# A three-helix minibinder against the helical face of YoeB

## The target site and the starting interface

The target is the putative mRNA interferase YoeB from Cytophagales, a member of a toxin family known for cleaving mRNA at the ribosome. The binder is a minibinder of three helices.

Target sequence: MKSQRSVKRDITFSLKALGDLQSWMTENPKIAQKIAEFAEECARTPFDGKGKPEPLKHGIYKTYWSRRLETGHRFIYKVDDSAVYIASCKGHYDDK

Starting binder sequence: SVLAELLRILIESKNPEEMYRAIEKLYRRAYRDRENYSEELKRLEEASKNMLKGLEKYIKAHQ

This is the structural model for those sequences.
């Protein structure tokens, strides 16, 4: 495991994910807060932490990761050495 | 960055009213300086405006 304690990844939101975040501000700001917490945690420890992080194996998000955000909703992201790229933070994604 | 500040506001706010005030301050700074922004930062400024609208609706519904 090589996480460098002095370097934190940047965080980016796709247009969809930014819209999802905006939508949560109307529906339930606590979920928007949780999304921000997940984003910050992913920047430090992308593959371990809250929400049961798991890799996705199928569909348009193949090779992305998922954390459980709320019943029926997932936080979907990918990561490289430079950044966390948040693809979606509202709605269900069936990787089964 | 504006995104990093927004995320910090979301994490640190204790209630929707505090969140609204903090995002409003961020939005006013971003709006004032918008002519110097990249396309990404312009999107974040607009997102902040929309978040304030949504949060206002939420607060009114729970008064």
């Amino acid at each position: 495991m090589k996480s460098q304690r002095s370097v934190k990844r940047d965080i980016t939101f796709s247009l969809k994910a930014l819209g999802d975040l905006q939508s949560w501000m109307t529906e339930n700001p606590k979920i928007a807060q949780k999304i921000a917490e997940f984003a910050e945690e992913c920047a430090r420890t992308p593959f371990d932490g809250k929400g049961k992080p798991e890799p996705l194996k199928h569909g348009i998000y193949k090779t992305y990761w998922s954390r459980r955000l709320e019943t029926g909703h997932r936080f979907i992201y990918k990561v490289d050495d430079s950044a966390v790229y948040i693809a979606s933070c509202k709605g269900h994604y069936d990787d089964k | 960055s504006v995104l990093a500040e927004l995320l910090r506001i979301l994490i640190e706010s204790k209630n929707p009213e505090e969140m609204y005030r903090a995002i409003e301050k961020l939005y006013r700074r971003a709006y004032r300086d918008r002519e110097n922004y990249s396309e990404e930062l312009k999107r974040l400024e607009e997102a902040s405006k929309n978040m304030l609208k949504g949060l206002e609706k939420y607060i009114k519904a729970h008064q």

No measured affinity supports any verdict below; the structures and the binding outcomes alike are computed predictions.

The site combines a short strand of the target, Ile11 to Phe13, with helical surface running from Leu15 to Glu40. Binder helix 1 lies along one side: Leu3 and Leu7 pack on Ile11 and Phe13, Leu10 reaches Leu21, Met25 and Ala36, and Ile11 packs on Ala36, Glu37 and Glu40. The backbones of Leu10, Ile11 and Ser13 hydrogen-bond to target Gln33. From helix 2, Met19 meets Met25 and Pro29. Helix 3 covers the other side, with Ala47, Asn50 and Met51 near Leu18 to Met25, and Leu55 and Tyr58 near Met25 to Pro29.

## Helix 3 and the Thr26–Pro29 corner

The first round combines L3M with Y58V. In the starting design, Leu3 packs on target Ile11 and Phe13, while Tyr58 covers Thr26, Glu27, Asn28 and Pro29. Versus the incumbent, L3M/Y58V is predicted to bind far worse, so the starting design stays. Met3 keeps only Phe13, and Val58 only Thr26 and Pro29. The loss of the aromatic ring at 58 is a plausible cause, though the pair does not separate the two mutations.

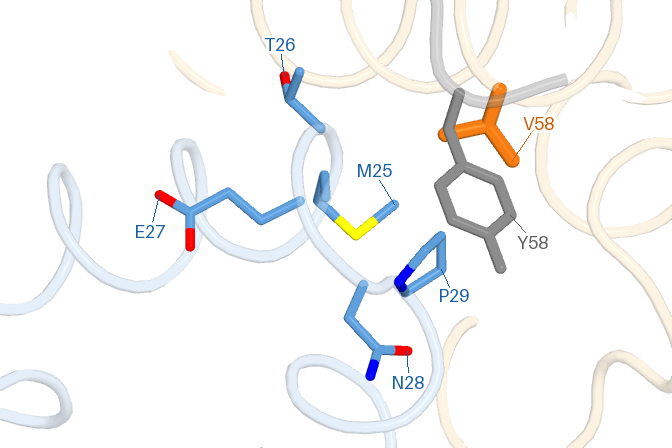
Close-up of Y58V, with the old side chain in gray, the new one in orange, and target residues Met25, Thr26, Glu27, Asn28 and Pro29 in blue. Dashes in these pictures mark polar contacts in a single prediction; the text goes by what most predictions agree on, which may be fewer bonds.

The next round joins A47K, M51V and Y58W. Ala47 packs on Leu18 and Gln22, Met51 on Leu21, Gln22 and Met25, and Tyr58 on the Thr26–Pro29 corner. Owing to A47K/M51V/Y58W, the complex is predicted to weaken greatly, and the incumbent is kept. The model finds no reliable placement for this variant, so its contacts cannot be read. A charged lysine facing Leu18 may be part of the problem.

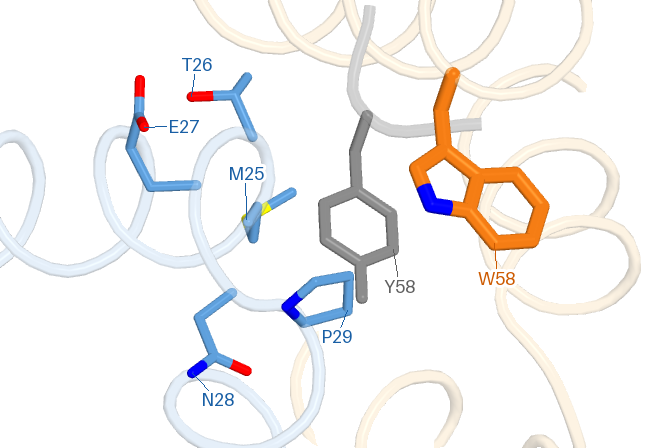
Close-up of Y58W, with target residues Met25, Thr26, Glu27, Asn28 and Pro29.

R43H, L55I and Y58P are then tried together on the starting design. Arg43 packs on target Leu15, Leu55 on Met25 and Pro29, and Tyr58 on the same corner as before. For the binder in complex with the target, R43H/L55I/Y58P is predicted to be a strongly affinity-reducing change, and it is dropped. The binder shifts on the target. His43 still reaches Leu15, but Ile55 and Pro58 have no lasting contact. Pro16 gains Pro29, and the Tyr20 side chain hydrogen-bonds to the backbone of Met25, while other helix contacts disappear. Proline is a poor fit within a helix, which may explain part of the loss.

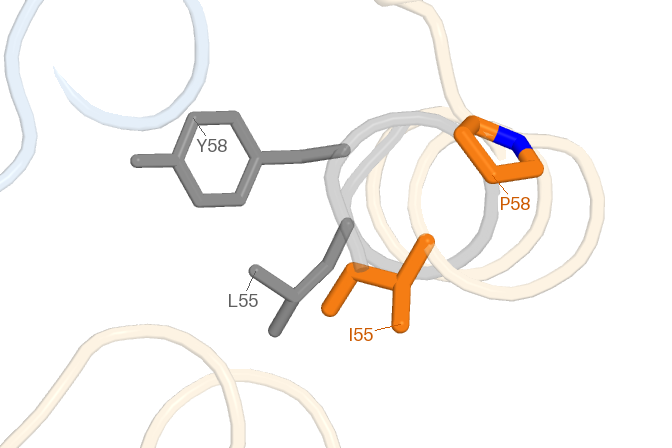
Close-up of Y58P and L55I, with the old binder laid onto the new pose and no target residue close enough to be drawn.

L55P is a single mutation, at the helix 3 leucine that packs on target Met25 and Pro29. As far as binding the target goes, L55P is predicted to be severely detrimental, and the incumbent remains the starting design. The binder adopts a different pose in which Pro55 has no steady contact. Here the mutation stands alone, so the loss belongs to it; disruption of the helix by proline is the likely reason.

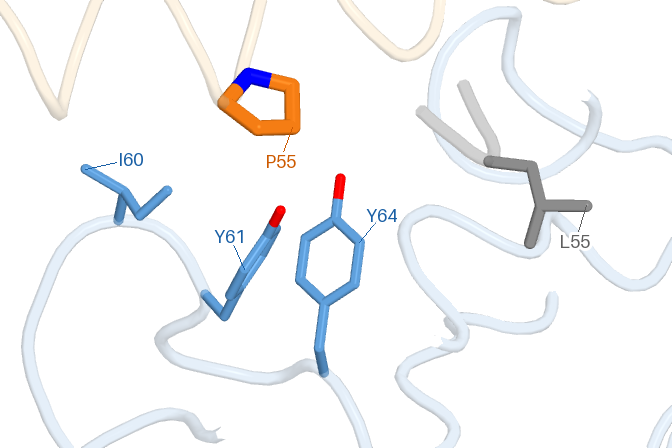
Close-up of L55P, with the old binder laid onto the new pose and target residues Ile60, Tyr61 and Tyr64 drawn.

## Helix 1 and the end of helix 3

L10I and K57I are introduced together. Leu10 packs on target Leu21, Met25 and Ala36, and its backbone hydrogen-bonds to Gln33; Lys57, in helix 3, has no steady contact. Basically, L10I/K57I is predicted to push binding upward, and the double mutant becomes the incumbent. Ile10 keeps Met25, Ala36 and the backbone bond, trading Leu21 for packing on Gln33. Ile57 now packs on Thr26, and Arg8 forms a salt bridge with Glu40, although Leu3 loses Ile11. A nonpolar side chain in place of a charged one at 57 may favor the added packing, but the pair leaves the credit shared.

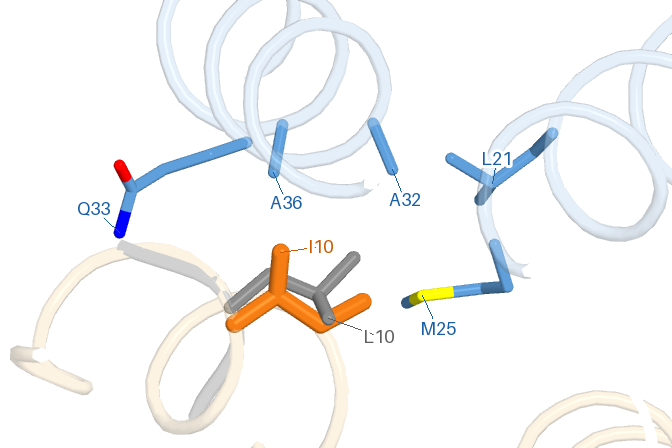
Close-up of L10I, with target residues Leu21, Met25, Ala32, Gln33 and Ala36.

On this new incumbent, the next round tests R8K, G54V and Y58K. Arg8 packs on and salt-bridges Glu40, Gly54 only grazes Met25 and Thr26, and Tyr58 still spans Thr26 to Pro29. Here is the predicted call for R8K/G54V/Y58K: binding is far down, and the incumbent stands. No trustworthy pose emerges. Lysine at 58 removes the aromatic ring, a likely contributor, but the three mutations cannot be told apart.

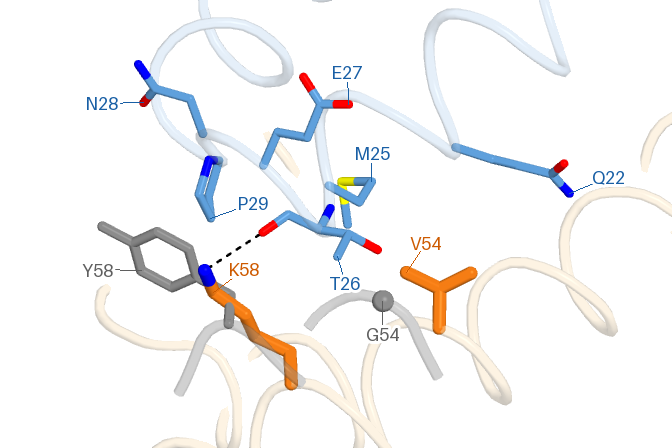
Close-up of Y58K and G54V, with target residues Gln22, Met25, Thr26, Glu27, Asn28 and Pro29.

L7I and I23L both exchange one nonpolar residue for another. Leu7 in helix 1 packs on target Ile11, Phe13 and Ala36, and Ile23 in helix 2 makes only marginal contact with Met25. Versus the incumbent, L7I/I23L is predicted to bind far worse and is not carried forward. Ile7 keeps Phe13 and Ala36 but loses Ile11, Leu23 is as peripheral as before, and the Arg8–Glu40 salt bridge is gone. These modest contact changes do not really explain so large a drop.

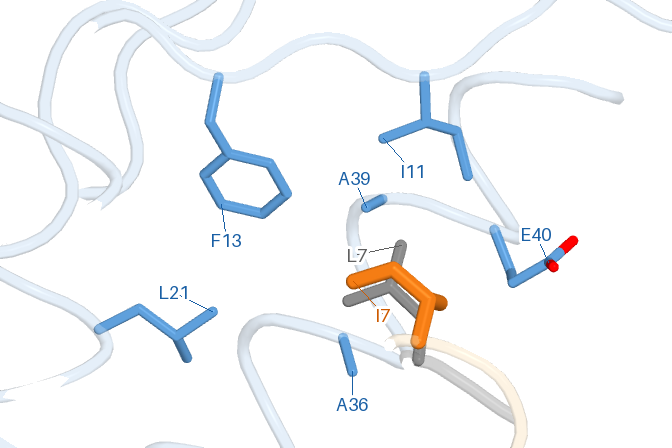
Close-up of L7I, with target residues Ile11, Phe13, Leu21, Ala36, Ala39 and Glu40.

## The loop beside Gln33

S13A addresses the loop after helix 1, where the backbone of Ser13 hydrogen-bonds to target Gln33. Owing to S13A alone, the complex is predicted to stay about as strong as before, and the incumbent is unchanged. Ala13 makes the same bond. Because the backbone supplies it, the serine hydroxyl appears dispensable.

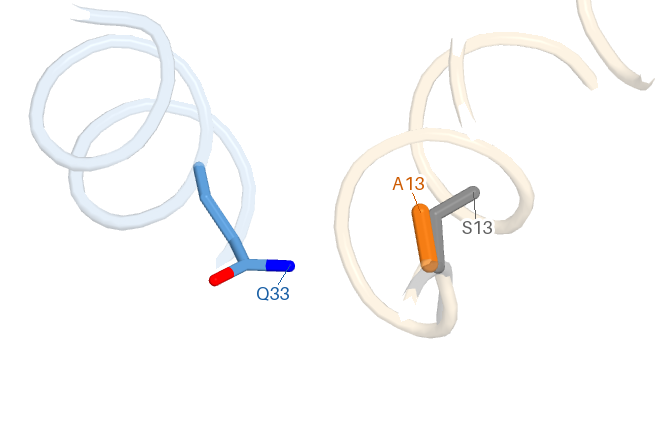
Close-up of S13A, with target residue Gln33.

S13K starts from the same serine and the same backbone bond to Gln33. For the binder in complex with the target, S13K is predicted to be an affinity-reducing change, so Ser13 stays. Lys13 loses the hydrogen bond and merely brushes Gln33. Leu3 recovers Ile11, while Arg8 loses its salt bridge with Glu40. The long, charged side chain probably suits this spot less well than a small one.

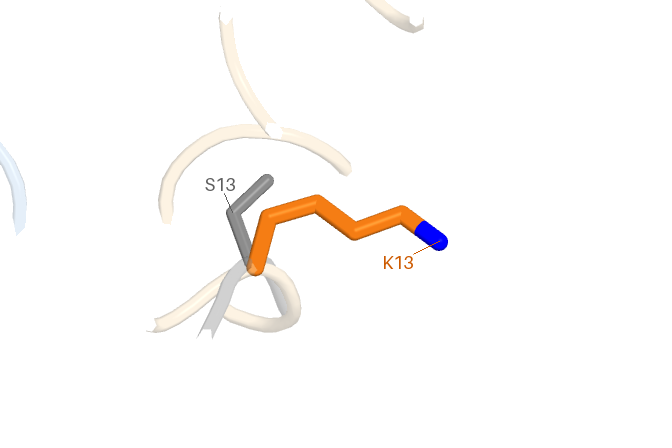
Close-up of S13K, with no target residue close enough to be drawn.

## The core of helix 1 and its flanks

I10S, I11K and L55A alter several nonpolar positions at once. Ile10 packs on target Met25, Gln33 and Ala36, Ile11 on Ala36, Glu37 and Glu40, and both backbones hydrogen-bond to Gln33; Leu55 packs on Met25 and Pro29. As far as binding the target goes, I10S/I11K/L55A is predicted to be severely detrimental, and the incumbent is retained. The complex has no dependable pose. Loss of nonpolar bulk is the probable theme, with no single mutation identifiable as the cause.

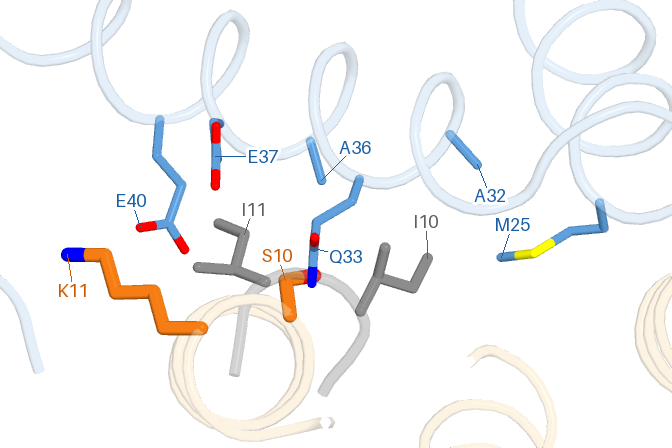
Close-up of I11K and I10S, with the variant laid onto the earlier design's pose and target residues Met25, Ala32, Gln33, Ala36, Glu37 and Glu40 drawn.

R8L and I11V make a gentler pair. Arg8 holds its salt bridge with target Glu40, and Ile11 packs on Ala36, Glu37 and Glu40 beside its backbone bond to Gln33. Basically, R8L/I11V is predicted to push binding nowhere, and the incumbent stays. Leu8 hardly reaches Glu40; Val11 keeps Ala36, Glu37 and the backbone bond. Valine is still nonpolar, which may be why it is tolerated, and the salt bridge does not look essential.

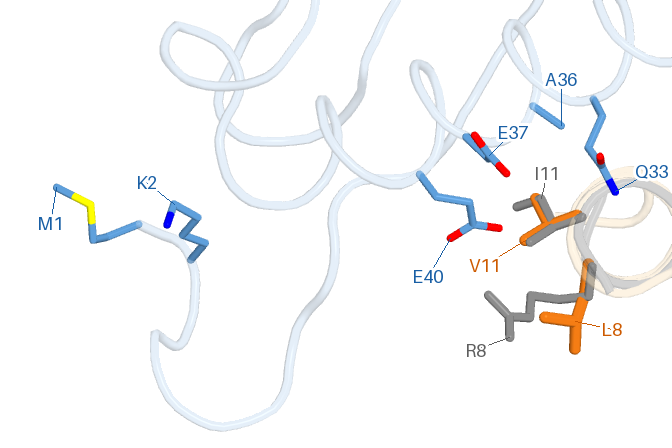
Close-up of I11V and R8L, with target residues Met1, Lys2, Gln33, Ala36, Glu37 and Glu40.

I11T is next paired with M19E. Ile11 has the contacts just described, and Met19 in helix 2 packs on target Met25. Here is the predicted call for I11T/M19E: binding is far down, and both mutations are set aside. The contacts cannot be resolved with confidence. Glutamate brings a charge to a nonpolar contact with Met25, a plausible source of trouble, though threonine at 11 may share the blame.

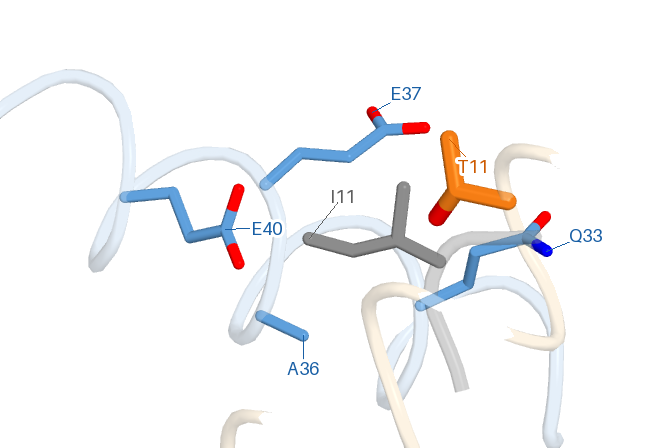
Close-up of I11T, with the variant laid onto the earlier design's pose and target residues Gln33, Ala36, Glu37 and Glu40 drawn.

R8Y and Y58N change opposite ends of the interface. Arg8 pairs with target Glu40, while Tyr58 packs along Thr26, Glu27, Asn28 and Pro29. Versus the incumbent, R8Y/Y58N is predicted to bind far worse, and the incumbent persists. Again no pose can be trusted. Asparagine is smaller than tyrosine and lacks its aromatic ring, so position 58 is a reasonable suspect, but R8Y is not excluded.

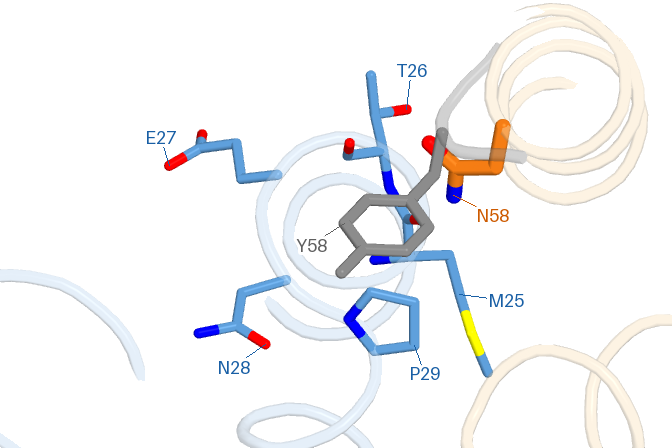
Close-up of Y58N, with the variant laid onto the earlier design's pose and target residues Met25, Thr26, Glu27, Asn28 and Pro29 drawn.

I10L restores the original leucine while leaving Ile57 in place. Ile10 packs on target Met25, Gln33 and Ala36, with a backbone bond to Gln33. Owing to I10L, the complex is predicted to hold about as well as before, and Ile10 is kept. Leu10 regains Leu21, retains Met25, Ala36 and the backbone bond, and gives up packing on Gln33; the Arg8–Glu40 salt bridge is lost. Both residues are nonpolar and similar in size. The result hints that K57I matters more than L10I in the earlier gain, without proving it.

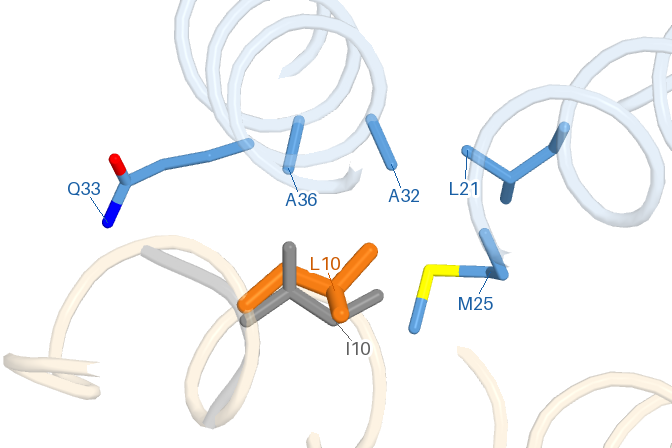
Close-up of I10L, with target residues Leu21, Met25, Ala32, Gln33 and Ala36.

## The loops, the strand side and helix 3

S13A returns with N15S and Y37A. Ser13 contributes its backbone bond to target Gln33, whereas Asn15 and Tyr37, both in loops, have no steady contact. For the binder in complex with the target, S13A/N15S/Y37A is predicted to be an affinity-enhancing change, and the triple mutant becomes the incumbent. Ala13 preserves the bond, and Ser15 and Ala37 remain clear of the target. The contacts therefore do not explain the gain. Since S13A alone was neutral, N15S, Y37A or the combination is the likelier source.

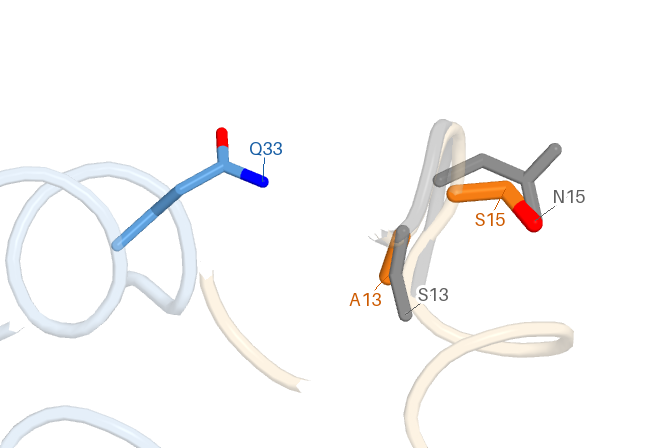
Close-up of S13A and N15S, with target residue Gln33.

L3I, L7V and R43H are now combined on that incumbent. Leu3 packs on target Phe13, Leu7 on Ile11, Phe13 and Ala36, and Arg43 only skims Leu15 and Leu18. As far as binding the target goes, L3I/L7V/R43H is predicted to be neutral, and the incumbent is kept. Ile3 reaches both Ile11 and Phe13, Val7 retains all of Leu7's partners, and His43 has no steady contact. Arg8 also loses Glu40. Preserved nonpolar packing near the strand may sustain binding, yet this tolerance sits uneasily beside the poor L7I/I23L result.

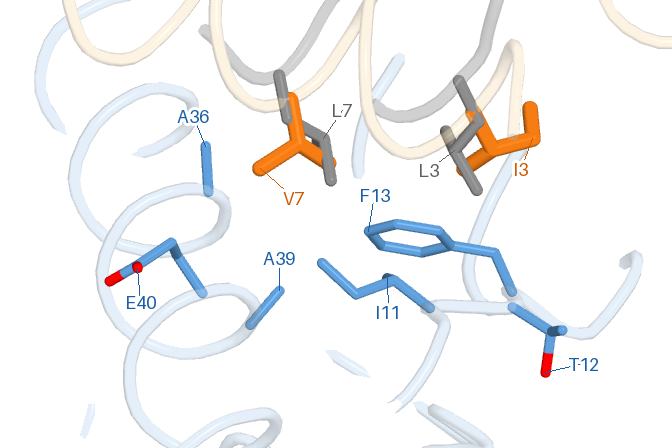
Close-up of L7V and L3I, with target residues Ile11, Thr12, Phe13, Ala36, Ala39 and Glu40.

S15T, K25R and Y58W follow. Ser15 and Lys25 have no steady contact, and Tyr58 packs on target Thr26, Glu27, Asn28 and Pro29. Basically, S15T/K25R/Y58W is predicted to push binding nowhere, so the incumbent remains. Thr15 and Arg25 still stand clear; Trp58 keeps Thr26 and Pro29, and Met19 loses Pro29. Val58 kept the same two partners in a far weaker variant, so an aromatic ring may matter more here than the list of neighbors. Trp58 also seems an unlikely sole culprit in the failed A47K/M51V/Y58W combination.

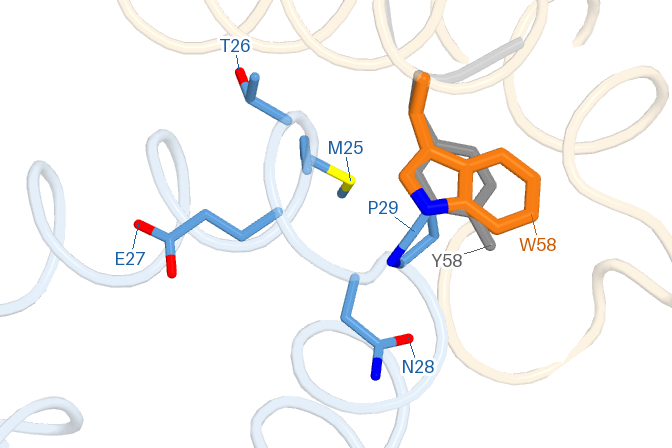
Close-up of Y58W, with target residues Met25, Thr26, Glu27, Asn28 and Pro29.

E45I replaces a charged helix 3 residue that has no steady contact with the target. Here is the predicted call for E45I: binding is up, and the mutation joins the incumbent. Ile45 does not touch the target steadily either. The gain belongs to this single mutation, but the interface contacts offer no reason for it.

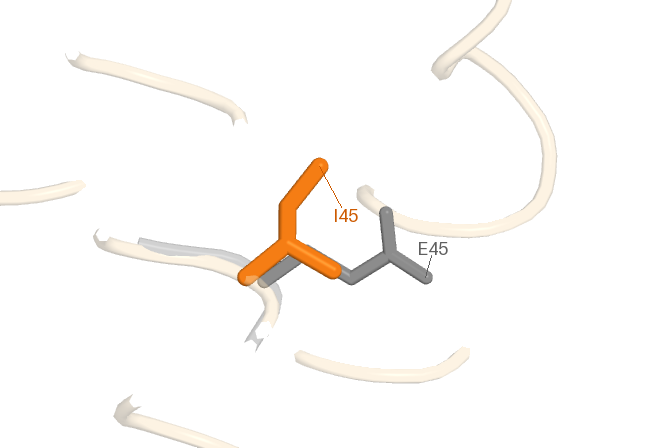
Close-up of E45I, with no target residue close enough to be drawn.

R8Q and A47G trim two contacts. Arg8 packs on and salt-bridges target Glu40, and Ala47 packs on Leu18 and Gln22. Versus the incumbent, R8Q/A47G is predicted to bind about equally well, and it is not adopted. Gln8 scarcely meets Glu40, and Gly47 scarcely meets Gln22. Neither contact appears decisive, at least in this pairing.

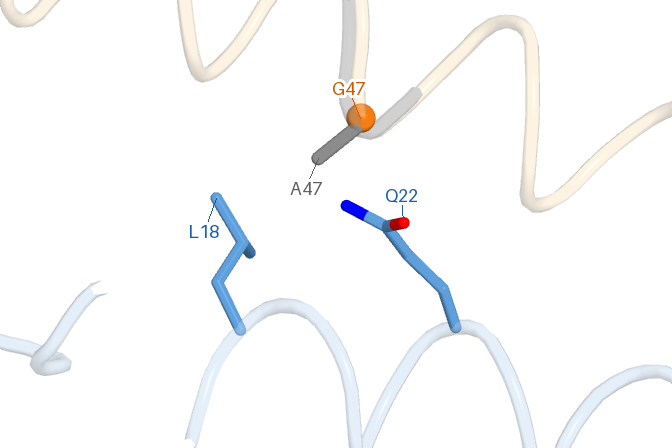
Close-up of A47G, with target residues Leu18 and Gln22.

## The best design

The overall best is the incumbent carrying L10I, S13A, N15S, Y37A, E45I and K57I. It is predicted to bind far better than the starting design, with a confidently modelled interface.

Final binder sequence: SVLAELLRIIIEAKSPEEMYRAIEKLYRRAYRDRENASEELKRLIEASKNMLKGLEIYIKAHQ

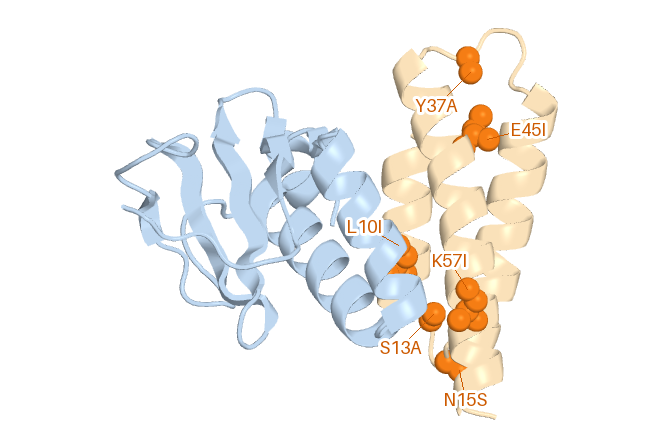
The whole final complex, with the target in pale blue, the binder in pale orange, and the side chains that differ from the start as orange spheres.

## What this target wants from a binder

The predictions favor a nonpolar helix 1. Positions 3 and 7 serve target Ile11 and Phe13, position 10 serves Met25 and Ala36, and position 11 lies against Ala36 and Glu37. Leucine and isoleucine are interchangeable at 10, and valine is tolerated at 11 in combination. Position 7 is less settled: L7V passes in one combination, while L7I accompanies a large loss in another. Polar or charged residues at 10 and 11 appear only in failed combinations, so avoiding them is prudent rather than proven.

Beside Gln33, position 13 favors a small residue that leaves the backbone hydrogen bond intact; lysine is unfavorable there. The Arg8–Glu40 salt bridge looks optional, since variants without it can hold their predicted binding.

On helix 3, position 58 favors an aromatic side chain over the Thr26–Pro29 corner. Tyrosine serves well and tryptophan can match it, while every valine, proline, lysine or asparagine variant fares far worse, always alongside other mutations. Leu55 should stay nonpolar and helical, and proline there is clearly disfavored. Met51 and Met19 offer nonpolar contact to Met25, and Asn50 hydrogen-bonds to Gln22. Position 47 favors something small, with lysine suspect. Isoleucine at 57 is a promising addition near Thr26.

Finally, residues away from the interface deserve attention: E45I improves the prediction without touching the target, and N15S and Y37A belong to a combination that does the same.